The target was a (2Fe-2S) ferredoxin domain-containing protein from Comamonadaceae.

Target sequence: MKLETFKFKRIVVVCADCEDRSDGPRHLSSKSATKELRRLSADSPVRARVTRTRCLGLCPHKALAAVALGESLPAMSAEMDDEADLRVLARYAFGPDGVKR

Starting antibody Fv, numbered sequentially along each chain: VH: QVQLVQSGAEVKKPGASVKVSCKAFGYTFTDYIIHWVRQAPGQGLEWVGWIGPSSGNANYAQKFQGRVTMTRDTSISTAYMELSRLRSDDTAVYYCAREEGVSAFLSIWGQGTMVTVSS VL: DIQMTQSPSSVSASVGDRVTIACRASESSFSFPNWYQQRPGKAPQLLIYANSYLQSGVPSRFSGSGSGTDFTLTINSLQPEDFATYYCQQYVYKTSTFGGGTKLEIK

Predicted starting complex, target first:
């Protein structure tokens, strides 16, 4: 097996299972959040991957869980209630601190 | 064409409330957060808060906590800002603006609504 | 809330001059400022977003730079239409803050 440099500098992983909980998110769905995060990542010069995964083990009350990580990006978990929280995560993952000019 | 159209000028007495509207045209209203920014005569821009039109959630600058309420009606693509217990130093032009991008820039602004608070 | 301190509060300059406007945040963040131009009696207009990206239709004589807490807007070769008030703005942790503004006047 040969190890190779991964081409994406940022990864955001959105929980697919959070909306199946009785105390799950009220204002976001996993699919709609993922779609919006992909749209926001397109404006970033950093090559990013947004994907969905099974339960992340976070189980946030009335929120959608996600994790952001990447090259030179400390791994952070997020508990998102609404579209504003979604944009906070996007600014962390895709923002200019990872793509300075 | 994308635009935000605000309600007309208001004159209020101290202690009253005012409710300003901001109607969106030319885009999907629920896709973008709406900010409210005010400007007293001869002064700078002051952020009041934002409303998420999809969730109905809002967040306010600390200075306005307890006096401002932001709401929306998605059926008519309209955001509202209500400011209560008005004082003379609340006299200002109130703008709504649409948030865009990862830096939360405000590229589309309403025309502004003059609110005058006088005895 | 983050404080944004803008300097100078006003500047007098001539057509063709180079002007630099400073904006300082009270603390560092992962966010970068946006810059706005406002002409008298008009709503503000976006000039620069995310520190250094020009909004569509903005002339290349405008530029933004900086990092950490210290940011600048530079206008090279001032034109008559550039005499206006300029504001920086930053959005951090679901709140937004504007600088106090810099009024650019003709000398």
């Amino acid at each position: 097996m040969k190890l190779e440099t991964f081409k994406f500098k940022r990864i955001v992983v959105v929980c697919a299972d959070c909306e199946d909980r009785s105390d799950g998110p009220r204002h976001l769905s996993s699919k709609s959040a993922t779609k919006e995060l992909r749209r926001l990542s397109a404006d970033s010069p950093v090559r990013a991957r947004v994907t969905r995964t099974r339960c992340l083990g976070l189980c946030p009350h009335k929120a959608l869980a996600a994790v952001a990580l990447g090259e030179s990006l400390p791994a952070m978990s997020a508990e998102m209630d609404d579209e504003a929280d979604l944009r906070v995560l996007a600014r962390y993952a895709f923002g200019p601190d990872g793509v300075k000019r | 064409q994308v635009q935000l159209v605000q309600s007309g000028a208001e004159v209020k007495k101290p202690g009253a409330s005012v409710k300003v509207s901001c109607k969106a045209f030319g885009y999907t209203f629920t896709d973008y957060i709406i900010h409210w920014v005010r400007q007293a005569p001869g002064q700078g821009l002051e952020w009041v808060g934002w409303i998420g039109p999809s969730s109905g959630n809002a967040n306010y600058a600390q200075k306005f906590q307890g006096r401002v309420t932001m709401t929306r009606d998605t059926s008519i693509s309209t955001a509202y800002m209500e400011l209560s217990r008005l004082r003379s130093d609340d006299t200002a032009v109130y703008y709504c603006a649409r948030e865009e991008g990862v830096s939360a820039f405000l590229s589309i602004w309403g025309q502004g609504t003059m609110v005058t608070v006088s005895s | 809330d983050i404080q944004m301190t803008q300097s100078p509060s006003s500047v007098s300059a001539s057509v063709g001059d180079r002007v630099t406007i400073a904006c300082r945040a009270s603390e560092s963040s992962f966010s970068f400022p946006n810059w706005y131009q406002q002409r008298p009696g008009k709503a503000p207009q976006l000039l620069i977003y995310a520190n250094s990206y020009l909004q569509s239709g903005v002339p290349s004589r405008f530029s933004g730079s900086g990092s950490g807490t210290d940011f600048t807007l530079t206008i090279n070769s001032l034109q008559p239409e550039d005499f206006a008030t300029y504001y920086c703005q930053q959005y951090v942790y679901k709140t937004s803050t504007f600088g106090g503004g810099t009024k650019l006047e003709i000398k």

All structures and binding outcomes described here were predicted by computation, and none was measured.

## Heavy D31F/A104R

Heavy D31F/A104R was predicted to bind more weakly than the starting design. Heavy Asp31 in CDR-H1 and Ala104 in CDR-H3 had only grazed target Arg87 and Arg91, respectively. The variant could not be placed reliably, but losing an acid and adding a base near these arginines may have been unfavorable.

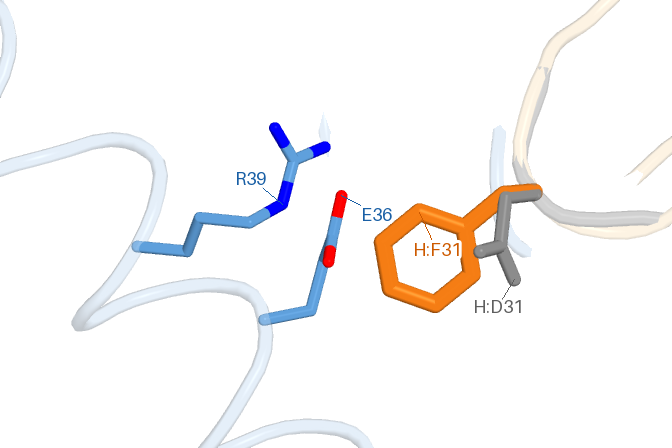
Heavy D31F is overlaid on the earlier pose near target Glu36 and Arg39, with the old side chain gray, the new one orange and target residues blue. Here and below, any dashes link polar atoms that lie close in one sampled model; the text counts only contacts that most of the models share.

## Heavy E99R and light Y91V

Predicted binding weakened with heavy E99R/light Y91V. Heavy Glu99 in CDR-H3 had formed salt bridges with target Arg87 and Arg91, while light Tyr91 in CDR-L3 lay against the latter. No dependable pose emerged, although the charge reversal plausibly replaced attraction with repulsion.

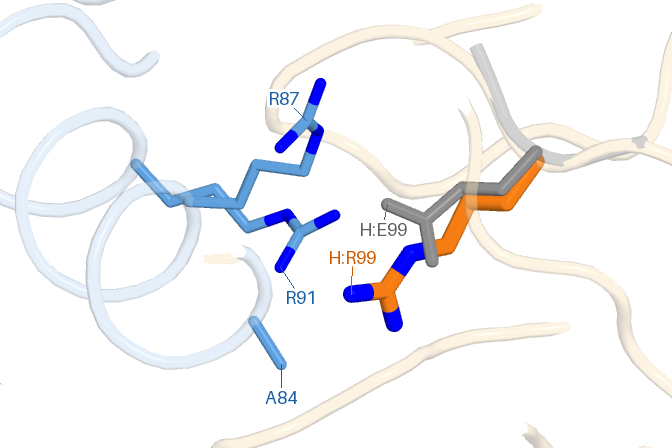
Heavy E99R is overlaid near target Ala84, Arg87 and Arg91.

## Heavy I33Y/G52S/L106F

Heavy I33Y/G52S/L106F was also expected to bind more weakly. Heavy Ile33 had rested against target Glu83 and Ala84, with heavy Gly52 nearby, whereas heavy Leu106 had no consistent contact. The larger side chains may have crowded this helix, but their placement was uncertain.

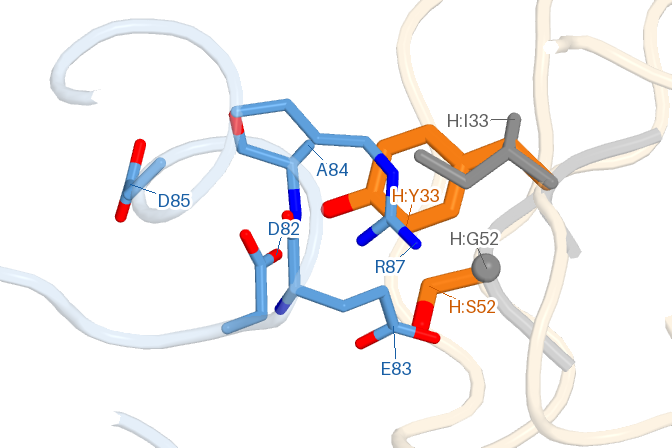
Heavy I33Y/G52S is overlaid near target Glu83 and Ala84.

## Heavy P53R

On its own, heavy P53R weakened predicted binding. The CDR-H2 proline had scarcely touched target Glu83, and the arginine could not be positioned with confidence. Proline may have mattered more for loop shape than for direct contact.

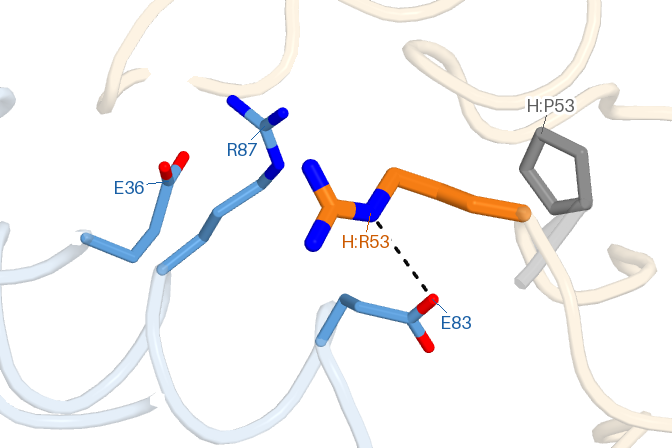
Heavy P53R is shown with target Glu36, Glu83 and Arg87.

## Heavy N57D and light Y91F

The heavy N57D/light Y91F variant was computed to bind more weakly. Heavy Asn57 had hydrogen-bonded to target Asp82, so aspartate may have brought like charges together. Without a reliable pose, this could not be separated from the loss of the light Tyr91 hydroxyl near target Arg91.

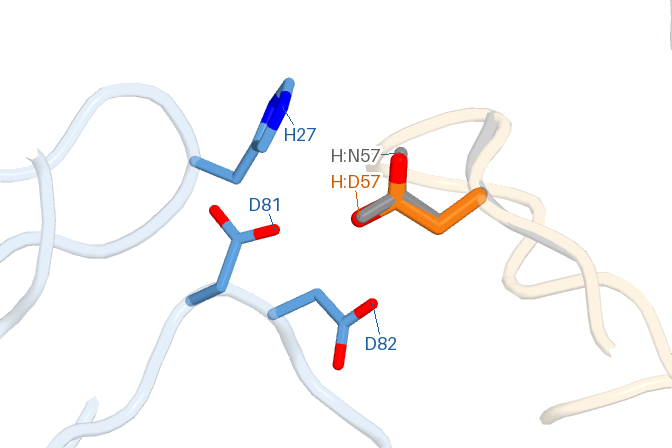
Heavy N57D is overlaid near target His27, Asp81 and Asp82.

## Light Y91L

Light Y91L was predicted to bind more tightly and became the current lead. Leucine preserved the packing against target Arg91, whose hydrogen bond to the heavy Val102 backbone gave way to one with the light Tyr93 backbone. Light Tyr93 also gained contact with target Val88, suggesting that the smaller residue let CDR-L3 settle against the helix.

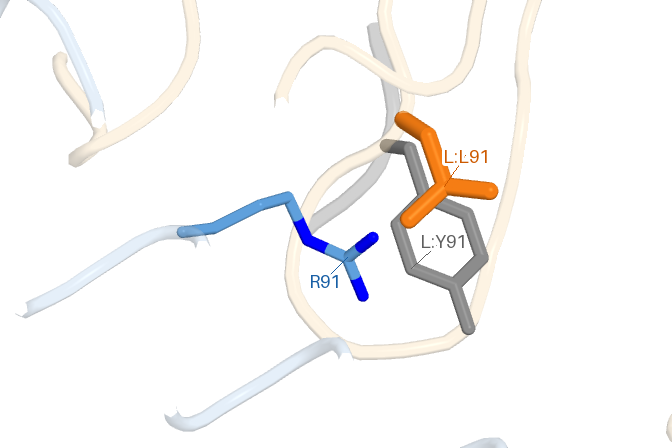
Light Y91L is shown with target Arg91.

## Light Y93W

Predicted binding was essentially unchanged by light Y93W, which was not retained. Tryptophan still met target Val88, but the backbone hydrogen bond to target Arg91 disappeared. The broader ring may have offset that loss.

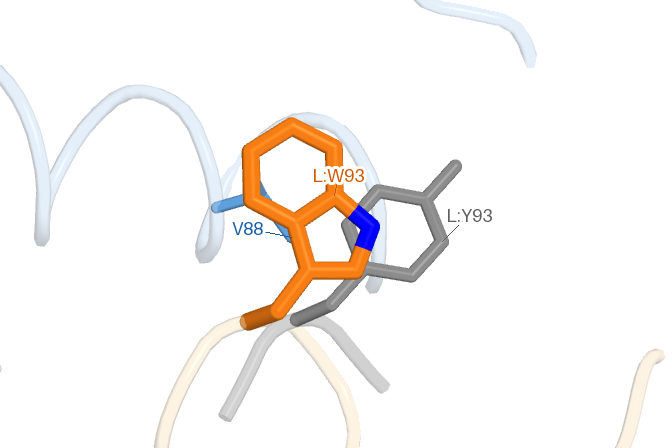
Light Y93W is shown with target Val88.

## Heavy S55K

With heavy S55K, the antibody was expected to bind far more weakly than the current lead. Heavy Ser55 had contacted target His27 and held target Glu83 through both backbone and side-chain hydrogen bonds. Lysine yielded no trustworthy pose; despite its complementary charge, it was probably too long to reproduce this arrangement.

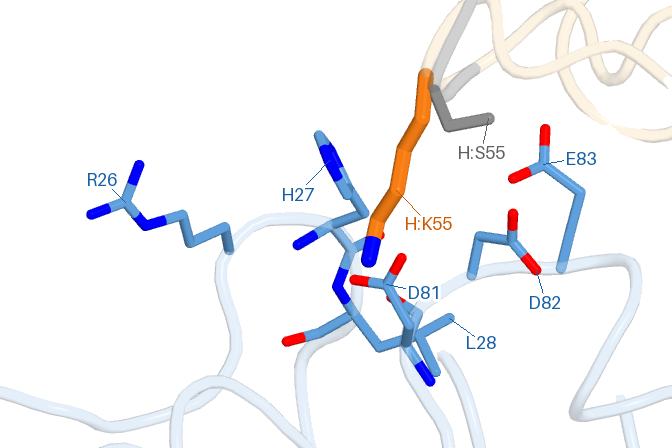
Heavy S55K is overlaid near target His27, Asp82 and Glu83.

## Heavy I33F and light Y93E

Heavy I33F/light Y93E greatly weakened predicted binding. In the current lead, heavy Ile33 contacted target Glu83, Ala84 and Arg87, and light Tyr93 covered target Val88. The new contacts were uncertain, but either crowding by phenylalanine or a charge beside the hydrophobic valine could have contributed.

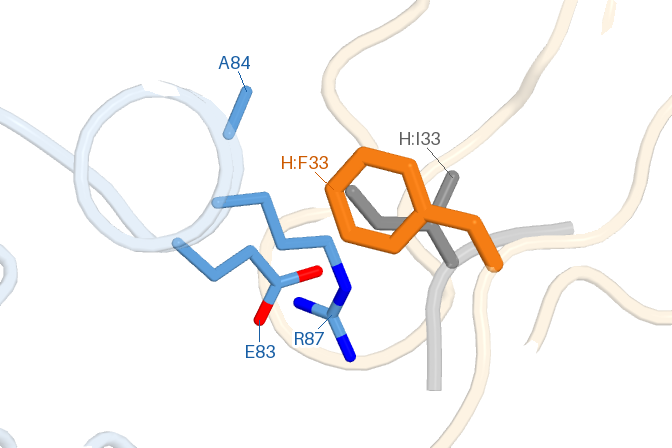
Heavy I33F is shown with target Glu83, Ala84 and Arg87.

## Heavy G52R/S55G

Much weaker binding was predicted for heavy G52R/S55G, which could not be placed reliably. The changes removed the serine hydroxyl that had bonded to target Glu83 and introduced bulk where glycine had just reached the same residue. Either might have disrupted the fit of CDR-H2.

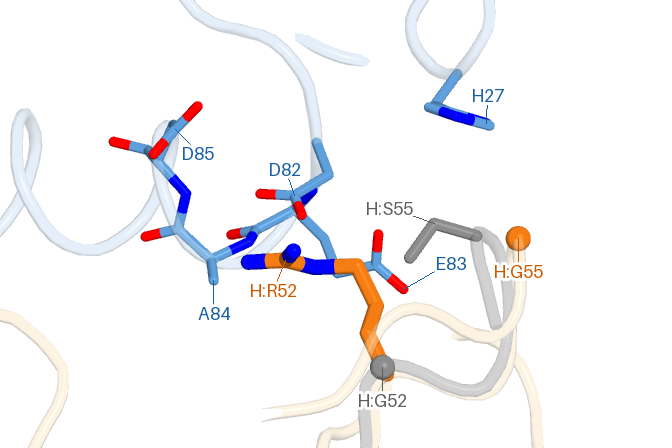
Heavy G52R/S55G is overlaid near target His27, Glu83 and Ala84.

## Heavy Y32E/A104D

Heavy Y32E/A104D was predicted to bind more weakly. Both original residues had made only marginal contact, whereas heavy Glu32 formed salt bridges with target Arg39 and Arg87, and heavy Asp104 lay against target Arg91. Light Ala50 gained packing with target Pro96, while heavy Ile33 lost target Arg87. These contacts did not readily explain the result, though stripping water from two acids may have been costly.

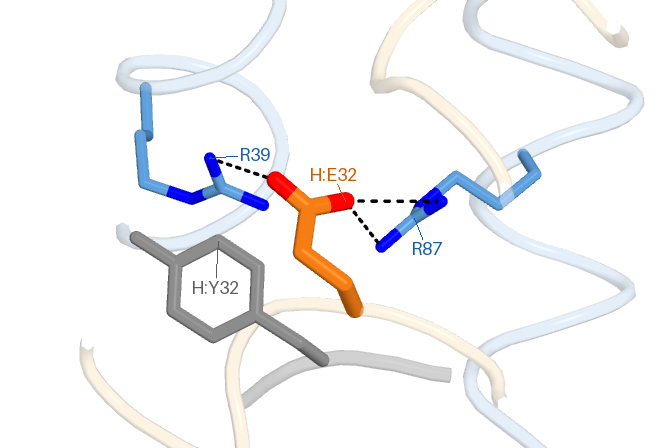
Heavy Y32E is shown with target Arg39 and Arg87.

## Heavy I33Y and light L91T

Combining heavy I33Y/light L91T lowered predicted affinity and left the pose uncertain. Heavy Ile33 had touched target Glu83, Ala84 and Arg87, and light Leu91 had met target Arg91. An aromatic ring at heavy position 33 again accompanied a loss, consistent with limited room, although it was not tested alone.

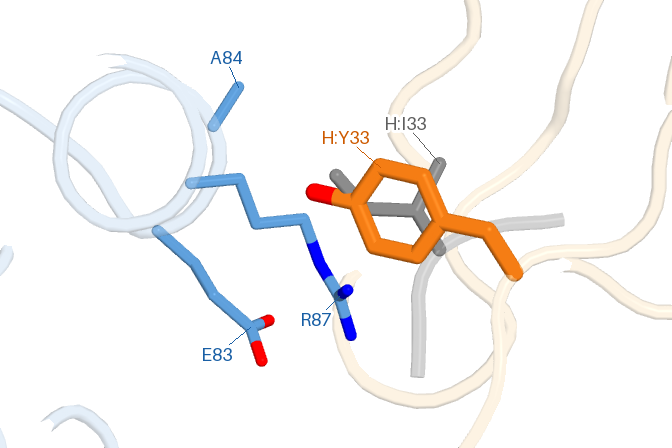
Heavy I33Y is shown with target Glu83, Ala84 and Arg87.

## Heavy I33T/S54E and light A50Q

Heavy I33T/heavy S54E/light A50Q was computed to bind far more weakly, with no dependable pose. The heavy Ser54 backbone had bonded to target Glu83, which glutamate might repel. Threonine also reduced the hydrophobic surface facing target Ala84, and glutamine added bulk near target Pro96, so the cause remained unresolved.

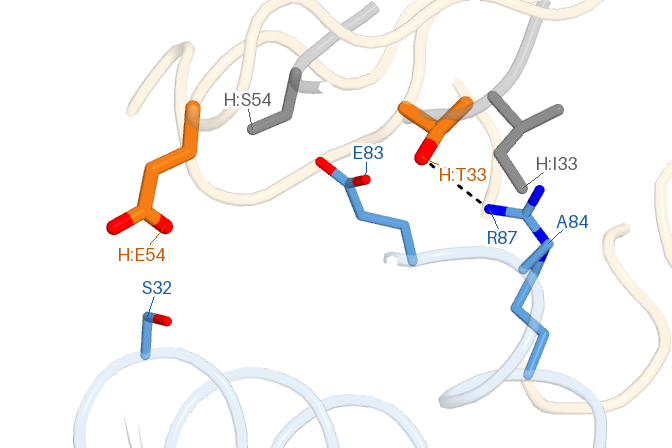
Heavy I33T/S54E is shown with target Glu83, Ala84 and Arg87.

## Light F30M/F32Y

Tighter binding was predicted for light F30M/F32Y, and both CDR-L1 changes joined light Y91L in the current lead. Light Met30 kept the contact with target Tyr92, and light Tyr32 that with target Pro96. The unchanged partners left the gain unexplained, though methionine's flexibility or tyrosine's hydroxyl may have improved the fit.

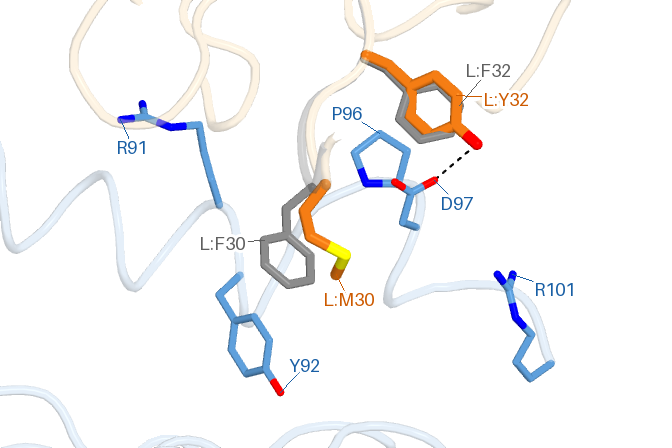
Light F30M/F32Y is shown with target Tyr92, Pro96 and Arg101.

## Heavy I33P and light Y53L/L91T

Heavy I33P/light Y53L/light L91T was predicted to bind more tightly and became the current lead. Heavy Pro33 kept only target Arg87 of isoleucine's partners, while heavy Trp50 gained packing against target Glu83. Light Leu53 in CDR-L2 lost the contact with target Pro45, and light Thr91 only brushed target Arg91. Since light L91T had earlier accompanied a loss, its partners evidently mattered. Compact proline may have made room for the tryptophan, but no single change could be credited.

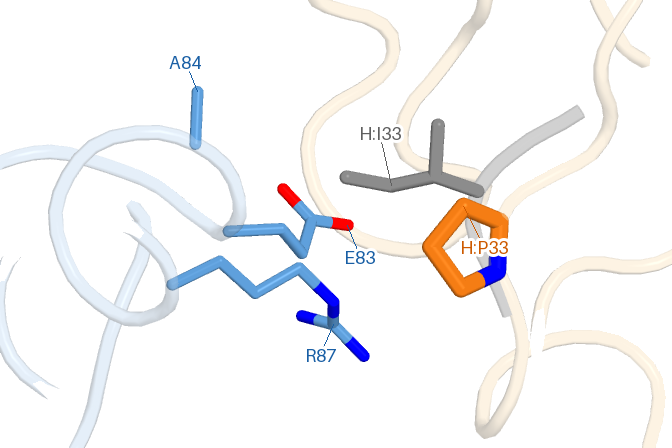
Heavy I33P is shown with target Glu83, Ala84 and Arg87.

## Heavy G101I and light T91W

Predicted binding fell sharply with heavy G101I/light T91W. Replacing residues with little contact, heavy Ile101 engaged target Leu40, Arg87 and Arg91, and light Trp91 lay against target Arg91. The pose shifted, and heavy Asp31 gained a salt bridge with target Arg39. However, heavy Trp50 and Ser54 lost their contacts with target Glu83, and heavy Ser55 left target His27. The added bulk apparently came at the expense of CDR-H2.

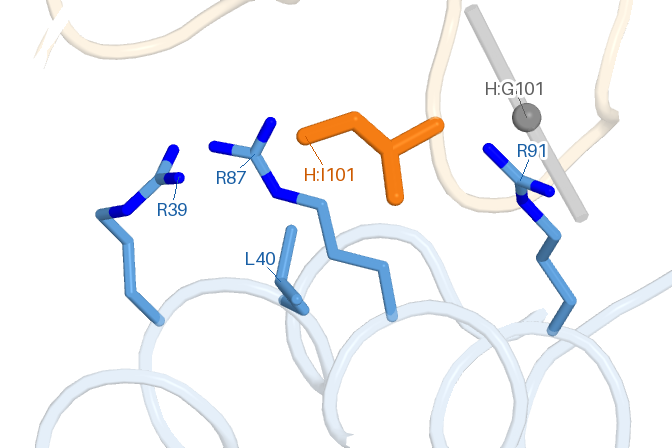
Heavy G101I is shown with target Leu40, Arg87 and Arg91, with the earlier binder overlaid on the new pose.

## Heavy G52Y/S55W

Heavy G52Y/S55W was expected to bind much more weakly than the current lead. Both small residues had lain beside target Glu83, with serine supplying hydrogen bonds. No reliable pose was obtained, but the hydroxyl at heavy position 55 was gone, and two large rings probably crowded the loop.

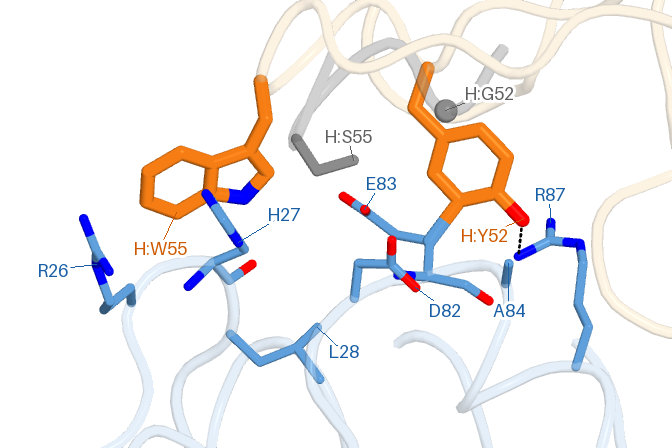
Heavy G52Y/S55W is shown with target His27, Glu83 and Ala84.

## The final design and the target's preferences

The best design carried heavy I33P and light F30M/F32Y/Y53L/Y91T. It was predicted to bind far more tightly than the start, with moderate confidence in the modelled interface.

Final sequence: VH: QVQLVQSGAEVKKPGASVKVSCKAFGYTFTDYPIHWVRQAPGQGLEWVGWIGPSSGNANYAQKFQGRVTMTRDTSISTAYMELSRLRSDDTAVYYCAREEGVSAFLSIWGQGTMVTVSS VL: DIQMTQSPSSVSASVGDRVTIACRASESSMSYPNWYQQRPGKAPQLLIYANSLLQSGVPSRFSGSGSGTDFTLTINSLQPEDFATYYCQQTVYKTSTFGGGTKLEIK

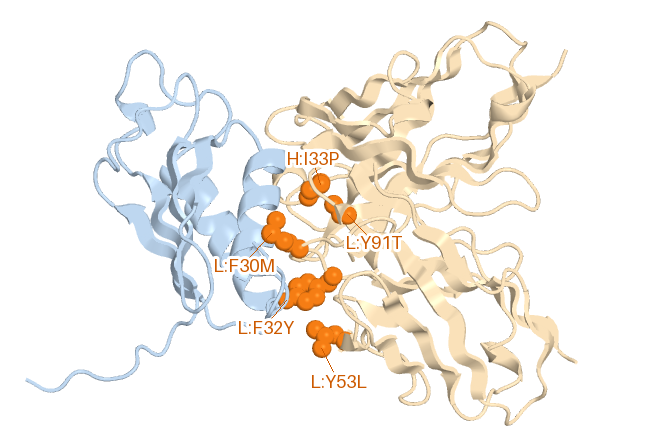
The final complex is shown with the target pale blue, the binder pale orange and side chains differing from the start as orange spheres.

The predictions favored a compact, uncharged CDR-H2 against the target's acidic patch: heavy Gly52 and Pro53 retained, heavy Ser54 and Ser55 bonding to target Glu83, and heavy Asn57 to target Asp82. Along the adjoining helix, heavy Trp50 covered target Glu83 and Ala84, heavy Glu99 paired with target Arg87, and light Lys94 with target Asp85. An aromatic residue at light position 93 suited target Val88, and hydrophobic heavy Val102 met target Ala90, Arg91 and Phe94. Farther along, light Met30 contacted target Tyr92, Val99 and Arg101, while light Tyr32 covered target Pro96 and bonded to the target backbone at Phe94 and Gly95.

Modest, nonaromatic side chains were preferred at heavy position 33 and light position 91, although much of that evidence came from combined changes. The predictions disfavored bulk or new charge in CDR-H2, positive charge facing target Arg87 and Arg91, and extra contacts gained at the cost of those around target Glu83.